Biochemist: Leucines and isoleucines lie among lysines and an arginine at this site, so a binder must cover greasy surface while accommodating charge. The target is Sjogrens syndrome scleroderma autoantigen 1 from Nitrososphaera sp., and the binder is a 65-residue minibinder.

Target sequence: MSEESSRFKSAASLLLKGGSLINEACTKCGGVQVKFGGKITCINCGNETGVDLPKPSSPIVQSDLASAATAIEEKITSLAAEIKSESDIGIQKQKIELVQGYLGILERLRFLARQQ

Starting binder: PPYANMSQEEWVEIVSRAIRKAEENRTKEVLEEARRILEEMLENAKTQWHRQASLIGLEAIDQLA

This is the structural model for those sequences.
Amino acid sequence: MSEESSRFKSAASLLLKGGSLINEACTKCGGVQVKFGGKITCINCGNETGVDLPKPSSPIVQSDLASAATAIEEKITSLAAEIKSESDIGIQKQKIELVQGYLGILERLRFLARQQ
Amino acid sequence: PPYANMSQEEWVEIVSRAIRKAEENRTKEVLEEARRILEEMLENAKTQWHRQASLIGLEAIDQLA
């Protein structure tokens, strides 16, 4: 009872930190799985499975976060140039709001990279 | 729409959306709405998997409150 409650509390905390529920049941017990930090953990039995397990010899590049960050940086640069030349204050405001959104995404991506 | 016919993917989507909405707007009204949705899902859960997913969602709402 209390162990199950503790596991539910831990799973909920992970979801609030950016974890995701997995729509597939645990292959060992059929319980709910939570993905966080590149691991899938079953809340029912505690089984852990690596989604993108870091193998020392693996050629798989974990650059998806880096590629997203680079793309966002390029968008921010382009929008900043557009903002500089934009004469319509309404359109300029929209572009500034978009830049603020992209900066937020970039900060989240950099935060996730540090949590590795 | 009856919960009895929802897939596990649809169930996860609803739980996740309720949590995200509560994270974005932590007012009493939004937290209570999210809790109500998850409690209804728990009452209609047809498997232990669906029950556990709903319970984890409810715990997340409690942690936001």
């Amino acid at each position: 009872m209390s162990e199950e409650s503790s596991r539910f509390k831990s799973a909920a905390s992970l979801l609030l930190k950016g974890g995701s529920l997995i729509n597939e049941a645990c292959t060992k017990c059929g319980g709910v799985q939570v993905k966080f930090g590149g691991k899938i953990t079953c809340i029912n039995c505690g089984n852990e499975t690596g989604v993108d397990l870091p193998k020392p010899s693996s050629p798989i590049v974990q650059s998806d976060l880096a590629s997203a960050a680079t793309a966002i940086e390029e968008k921010i640069t382009s929008l900043a140039a557009e903002i500089k030349s934009e004469s319509d204050i309404g359109i300029q405001k929209q572009k500034i709001e978009l830049v603020q959104g992209y900066l937020g995404i970039l900060e989240r991506l950099r935060f996730l990279a540090r949590q590795q | 729409p009856p919960y009895a016919n929802m897939s596990q993917e649809e169930w996860v989507e609803i739980v996740s959306r309720a949590i995200r909405k509560a994270e974005e707007n932590r007012t009493k009204e939004v937290l209570e709405e999210a809790r109500r949705i998850l409690e209804e899902m728990l009452e209609n859960a047809k498997t232990q998997w669906h029950r556990q997913a709903s319970l984890i969602g409810l715990e997340a709402i409690d942690q936001l409150a």

Structural biologist: The structures and effects we discuss all come from a prediction model, and real binding may differ. The binder starts with three helices. The first lies against target Leu16, Leu21 and Asn23, and the third against target Phe8, Ala12 and Val32. Each variant is compared with the parent sequence, the best design up to that point.

Biochemist: What do Glu9→Met and Ala18→Leu do in the binder's first helix?

Structural biologist: They are predicted to improve binding, and both enter the parent sequence. Met9 rests on target Asn23, as the glutamate did. Ala18 had no steady contact, whereas Leu18 grazes target Leu65, Leu109 and Leu112. The binder shifts, bringing its Met6 against target Tyr102 and its Ile14 against target Ile72. Broader nonpolar contact may explain the gain, but neither mutation can be credited alone.

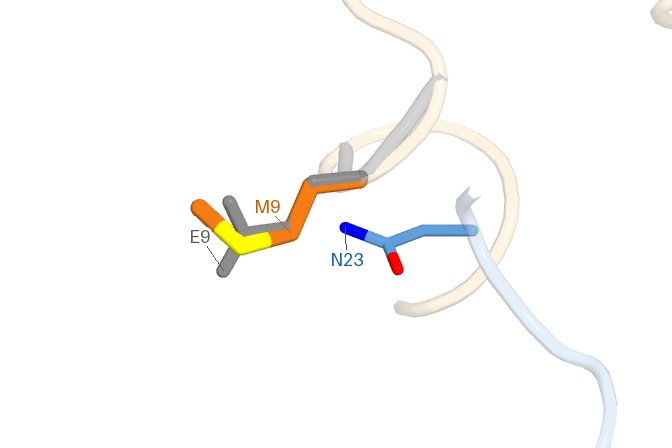
Glu9→Met near target Asn23, with the old binder overlaid on the new pose, the old side chain gray, the new one orange and target residues blue. These views use one predicted model apiece and draw its polar contacts as dashes; a bond that most other predictions lack is treated as absent in the text.

Biochemist: How about Glu29→Met with Ala53→Glu?

Structural biologist: The calculation strongly disfavors them. Glu29 only brushed target Gln115, and Ala53 target Val32. The variant has no reliable placement, so its contacts are unknown. A carboxylate beside valine could be costly to bury, though that is only an inference.

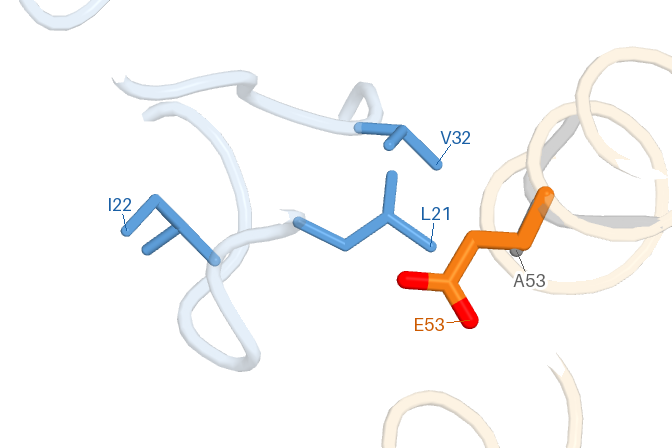
Ala53→Glu overlaid on the earlier pose, with target Leu21, Ile22 and Val32.

Biochemist: And Arg36→Trp in the second helix, with Leu64→Ile in the third?

Structural biologist: Predicted affinity rises, and both are kept. Arg36 lay against target Arg108, putting two positive charges together. Trp36 keeps the contact without the repulsion, and an aromatic ring is generally a good partner for arginine. Ile64 touches target Leu16 just as the leucine did. Relief of the repulsion is a plausible cause, although the mutations arrive together.

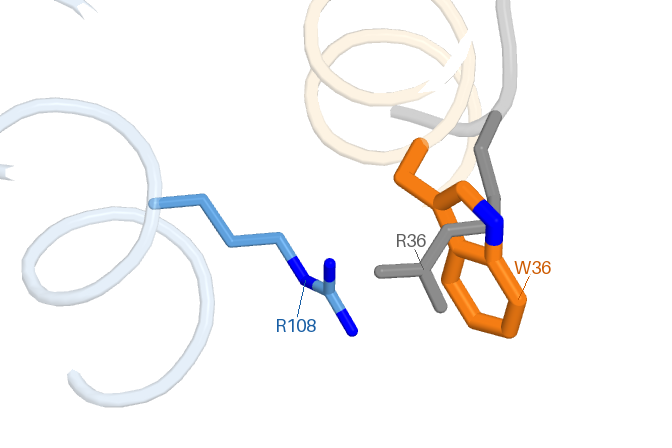
Arg36→Trp beside target Arg108.

Biochemist: What happens with Glu40→Ile and Trp49→Tyr?

Structural biologist: This variant is much less likely to bind, by the model. Ile40 meets target Gly101 and Ile105, like the glutamate. Trp49 covered target Asn23, Ala25 and Val32; the tyrosine trades Asn23 for Glu24 and hydrogen-bonds to the target backbone at Ile22. The smaller ring may cover this loop less well, but the contacts leave the size of the loss unexplained.

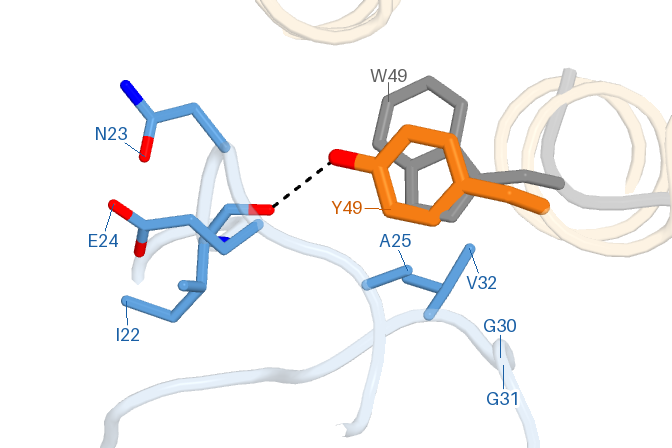
Trp49→Tyr with target Ile22, Asn23, Glu24, Ala25 and Val32.

Biochemist: Next, Asn5→Gln with Ile64→Trp?

Structural biologist: Predicted affinity falls sharply. Asn5, in the binder's opening loop, hydrogen-bonded to target Tyr102, while Gln5 bonds through its backbone to target Lys75. Trp64 stays on target Leu16, but binder Glu23 loses its contact with that leucine. The bulky ring may crowd this spot, though either mutation could be responsible.

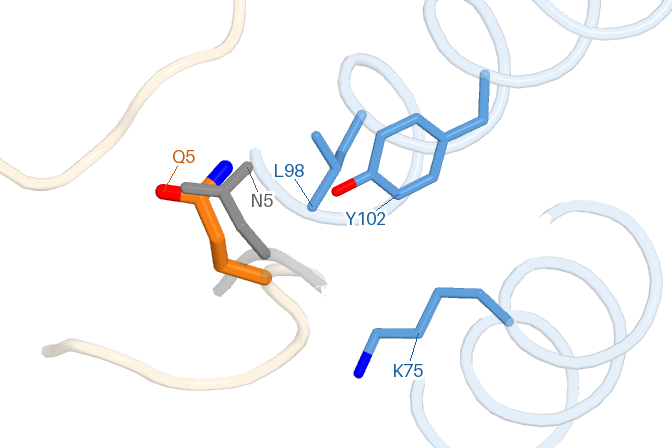
Asn5→Gln with target Lys75, Leu98 and Tyr102.

Biochemist: What of Val12→Ala and Glu33→Phe?

Structural biologist: They are predicted to impair binding severely. Binder Val12 sat against target Leu21 and Asn23, and alanine scarcely reaches Leu21. Glu33, in the second helix, formed a salt bridge with target Arg108 and touched Phe111 and Leu112. The pose shifts, and Phe33 lands on target Leu98, Tyr102 and Ile105. Those nonpolar contacts apparently cannot make up for the lost charge pair and packing.

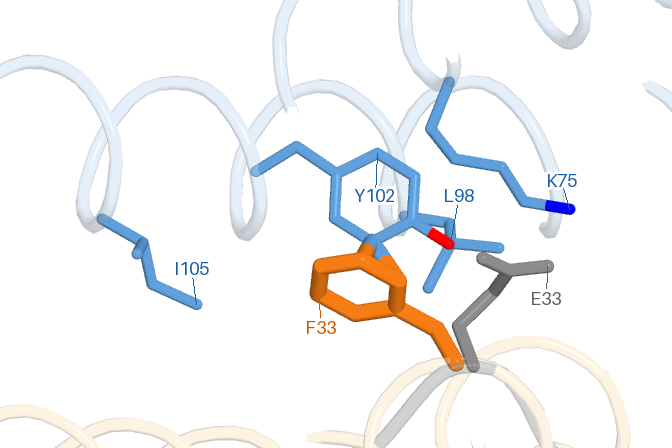
Glu33→Phe with target Leu98, Tyr102 and Ile105, the old binder overlaid on the new pose.

Biochemist: How do Lys21→Arg and Ile64→Leu fare?

Structural biologist: The calculation disfavors the pair. Lys21, in the binder's first helix, lay on target Leu65 and hydrogen-bonded to the target backbone at Leu112 and Gln115. Arginine keeps the Leu65 contact and the Gln115 bond but loses the bond to Leu112, perhaps because its broad tip fits differently. Leu64 still touches target Leu16, though this reversal could also contribute.

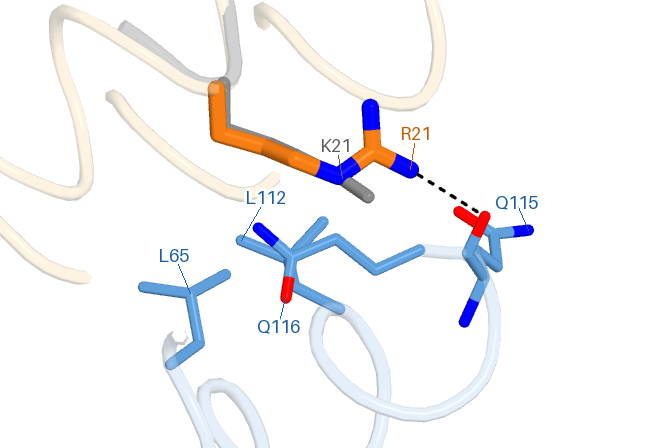
Lys21→Arg with target Leu65, Leu112, Gln115 and Gln116.

Biochemist: In the opening loop, what about Tyr3→Trp and Asn5→Leu?

Structural biologist: Predicted affinity hardly moves, so the parent sequence stays. Tyr3 contacted target Ile91 and Lys95 and hydrogen-bonded to Gln94, whereas Trp3 only skims target Leu98. Leu5 exchanges the bond to target Tyr102 for a backbone bond to target Lys75. The old loop contacts seem dispensable, unless a new salt bridge from binder Glu10 to that lysine compensates.

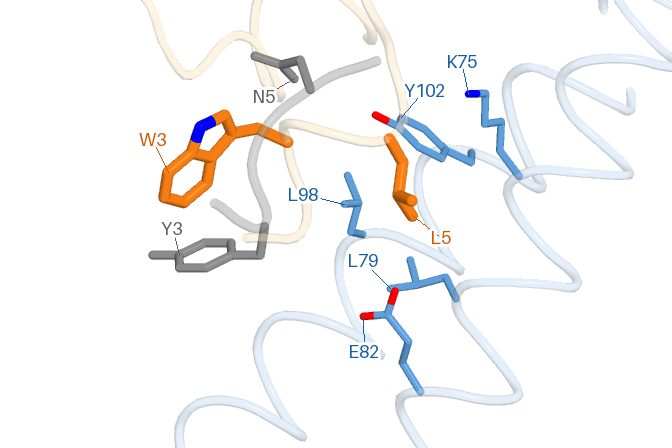
Tyr3→Trp and Asn5→Leu with target Lys75, Leu98 and Tyr102, the old binder overlaid on the new pose.

Biochemist: And Glu10→Leu with Glu33→Tyr?

Structural biologist: By the model, that variant is less likely to bind. The pose shifts, and binder position 10 moves from target Ala71 to Ile72. Tyr33 touches target Gly101 and hydrogen-bonds to its backbone, giving up the salt bridge with target Arg108. Both aromatic replacements at 33 accompany a displaced binder, which hints that the glutamate helps position it, although each comes with a second mutation.

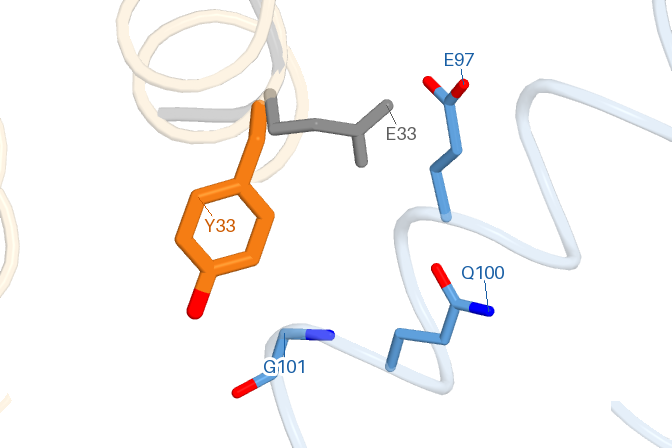
Glu33→Tyr with target Glu97, Gln100 and Gly101, the old binder overlaid on the new pose.

Biochemist: What do the binder mutations Glu24→Arg and Asn44→Gln do?

Structural biologist: They are predicted to impair binding. Position 24, in the first helix, has no steady target contact with either side chain. Asn44, in the second, touched target Leu98, and the longer glutamine finds no lasting partner. The pose shifts too, but these contacts do not clearly account for the result.

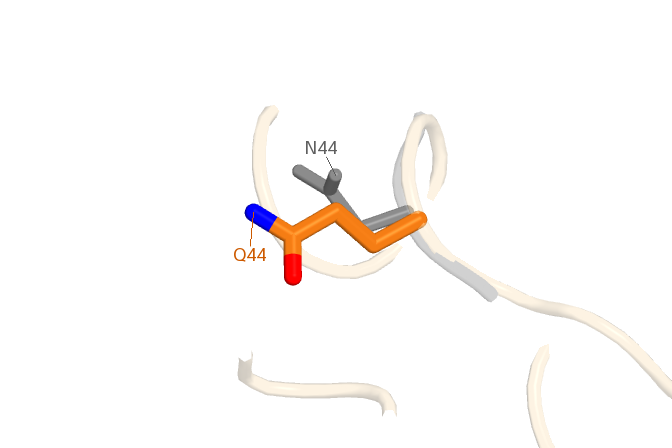
Asn44→Gln with the old binder overlaid on the new pose and no target residue near enough to draw.

Biochemist: What about Ala34→Met alone?

Structural biologist: The calculation is essentially indifferent, and it is not kept. Ala34, in the second helix, just reached target Leu112. Methionine settles against that leucine, but binder Ile37 loses its own contact there, so one contact may simply replace another.

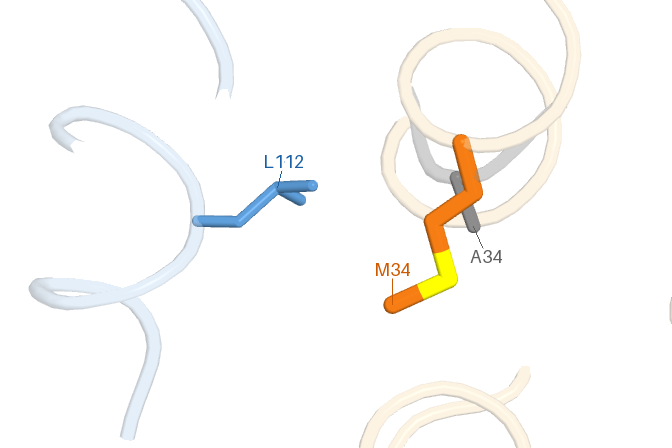
Ala34→Met beside target Leu112.

Biochemist: And Ala53→Leu alone?

Structural biologist: It is predicted to improve binding and joins the parent sequence. Where alanine barely reached target Val32, leucine extends from the third helix to target Leu21, probably filling a nonpolar gap. That would also fit the poor result for the variant with glutamate here. Elsewhere, binder Trp36 and Ile37 gain contact with target Ile105, while binder Asn5 loses its bond to target Tyr102.

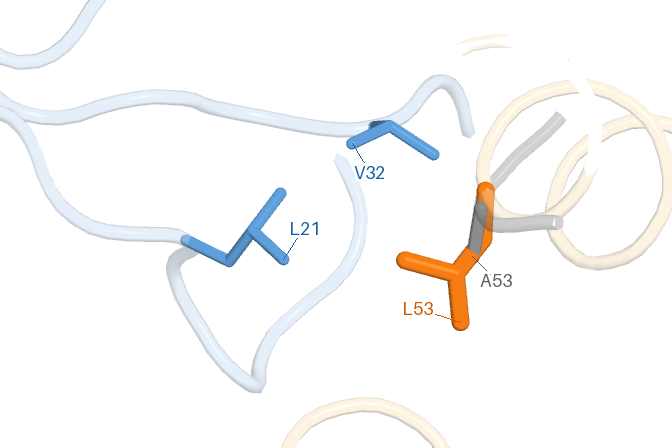
Ala53→Leu with target Leu21 and Val32.

Biochemist: How does the model treat Trp36→Arg with Gln63→Met?

Structural biologist: Predicted affinity drops steeply. Trp36 covered target Gly104, Ile105 and Arg108; arginine keeps only Arg108 and restores the repulsion. Met63, in the third helix, spreads over target Lys9, Ala12, Ser13 and Leu16, but lacks the glutamine's hydrogen bond to the Lys9 backbone. Both variants that alter position 36 point toward tryptophan, though neither isolates it.

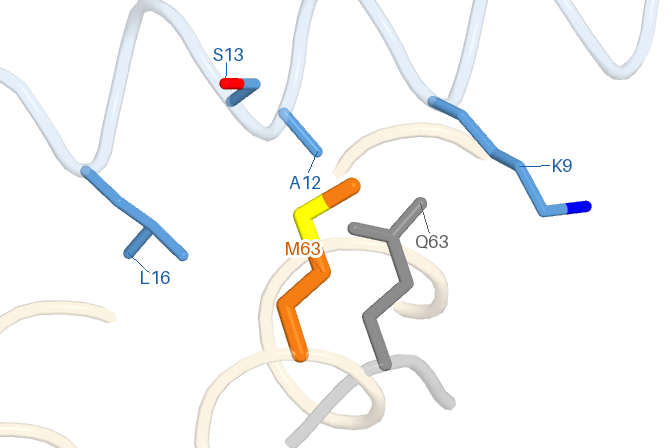
Gln63→Met with target Lys9, Ala12, Ser13 and Leu16.

Biochemist: What about Glu13→Gln and Gln63→Glu?

Structural biologist: The variant is about as likely to bind, by the model, and the parent sequence stands. Binder position 13 stays peripheral, brushing target Ser58 instead of Ser63. Glu63 trades the bond to the target Lys9 backbone for one to target Ser13, and touches target Leu16. One polar contact seems able to stand in for another here.

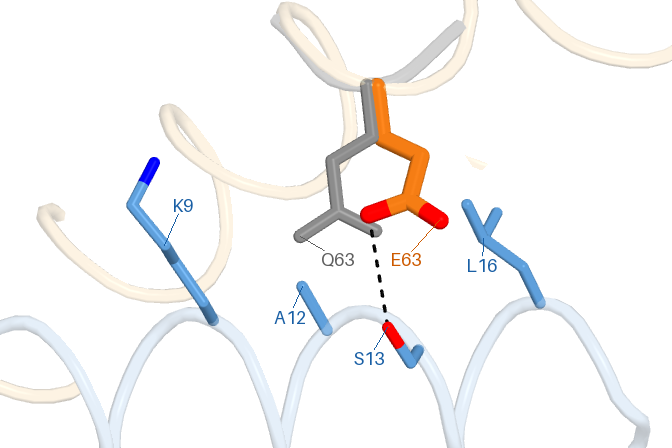
Gln63→Glu with target Lys9, Ala12, Ser13 and Leu16.

Biochemist: And two tryptophans, Val15→Trp and Ile37→Trp?

Structural biologist: They are heavily disfavored by the calculation. Trp15, in the first helix, keeps the valine's contact with target Leu21 and adds target Leu15. Trp37 meets the same target residues as the isoleucine: Ile105, Arg108 and Leu109. However, binder Met6, Trp11 and Lys21 lose contacts with target Ile72, Tyr102 and Leu65, respectively. One or both rings may be too large for positions already well filled.

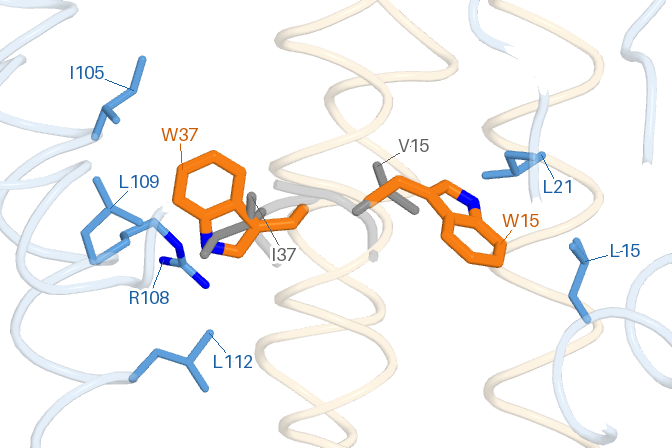
Ile37→Trp and Val15→Trp with target Leu15, Leu21, Ile105, Arg108 and Leu109.

Biochemist: What does Glu33→Lys do by itself?

Structural biologist: It is predicted to impair binding greatly. Lysine still lies against target Phe111 and Leu112, but the salt bridge with target Arg108 becomes a meeting of like charges. With no second mutation, this is the clearest evidence that charge matters here, and it agrees with the phenylalanine and tyrosine variants.

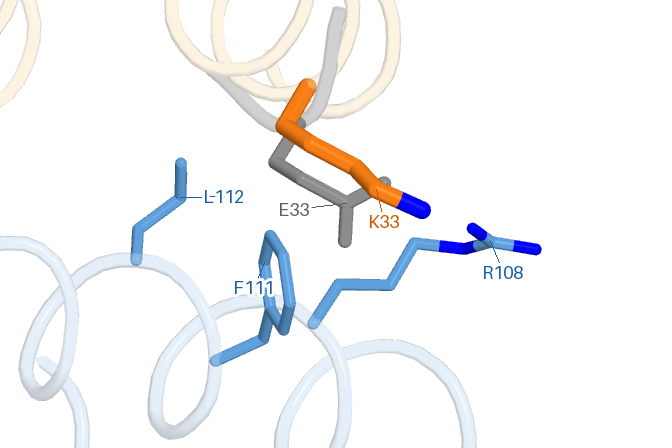
Glu33→Lys with target Arg108, Phe111 and Leu112.

Biochemist: And the same charge reversal in the first helix, Glu23→Lys?

Structural biologist: Predicted affinity is effectively unchanged, and the glutamate stays. Both side chains rest on target Leu16, and lysine adds a hydrogen bond to its backbone. Charge probably matters little because the partner here is uncharged.

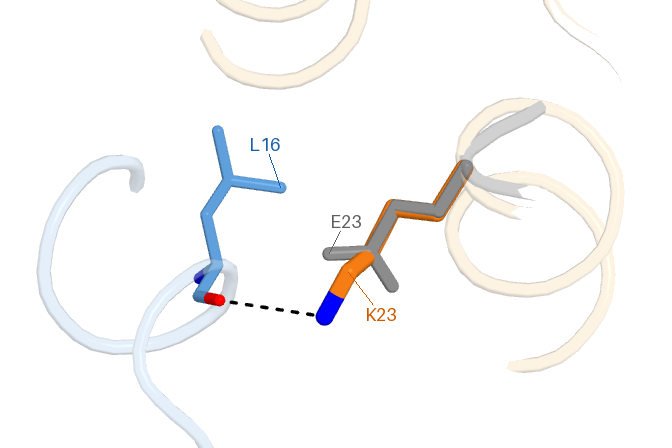
Glu23→Lys beside target Leu16.

Biochemist: Which design comes out best overall?

Structural biologist: The one carrying Glu9→Met, Ala18→Leu, Arg36→Trp, Ala53→Leu and Leu64→Ile. It is strongly favored over the start by the calculation, and its interface is predicted with confidence.

Final binder: PPYANMSQMEWVEIVSRLIRKAEENRTKEVLEEARWILEEMLENAKTQWHRQLSLIGLEAIDQIA

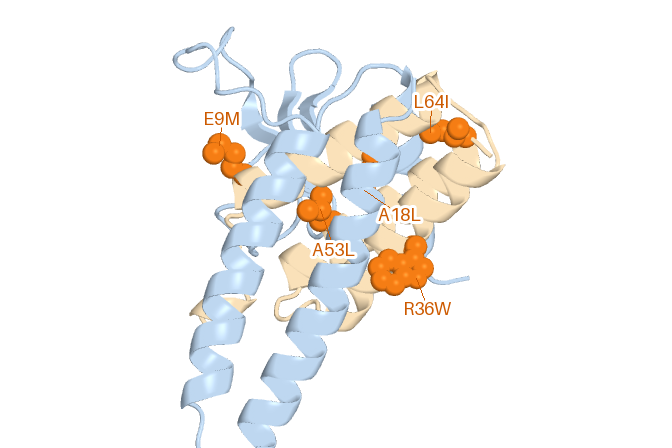
The whole final complex, with the target pale blue, the binder pale orange and side chains that differ from the start as orange spheres.

Biochemist: So what does this target want from a binder?

Structural biologist: The predictions favor coverage of two regions. Around target Ile105, Arg108 and Leu112, the binder's second helix does best with an acid at 33, a neutral aromatic at 36 and a medium aliphatic side chain at 37. Nearby, binder Lys21 reaches the target backbone.

Around target Leu21 and Val32, they favor leucine at binder position 53, alongside valines at 12 and 15 and tryptophan at 49, with Ile64 on target Leu16. Binder Gln52, Leu55 and Ile56 cover target Phe8, although no variant probes them. Only the preferences at 33 and 53 rest on single mutations; the others are inferred from pairs.

The model tolerates some variation at binder positions 3, 5, 13, 23, 34 and 63. It argues against positive charge facing target Arg108 and, less certainly, against an acid at binder position 53 or tryptophans at 15, 37 and 64, where smaller side chains already reach the target.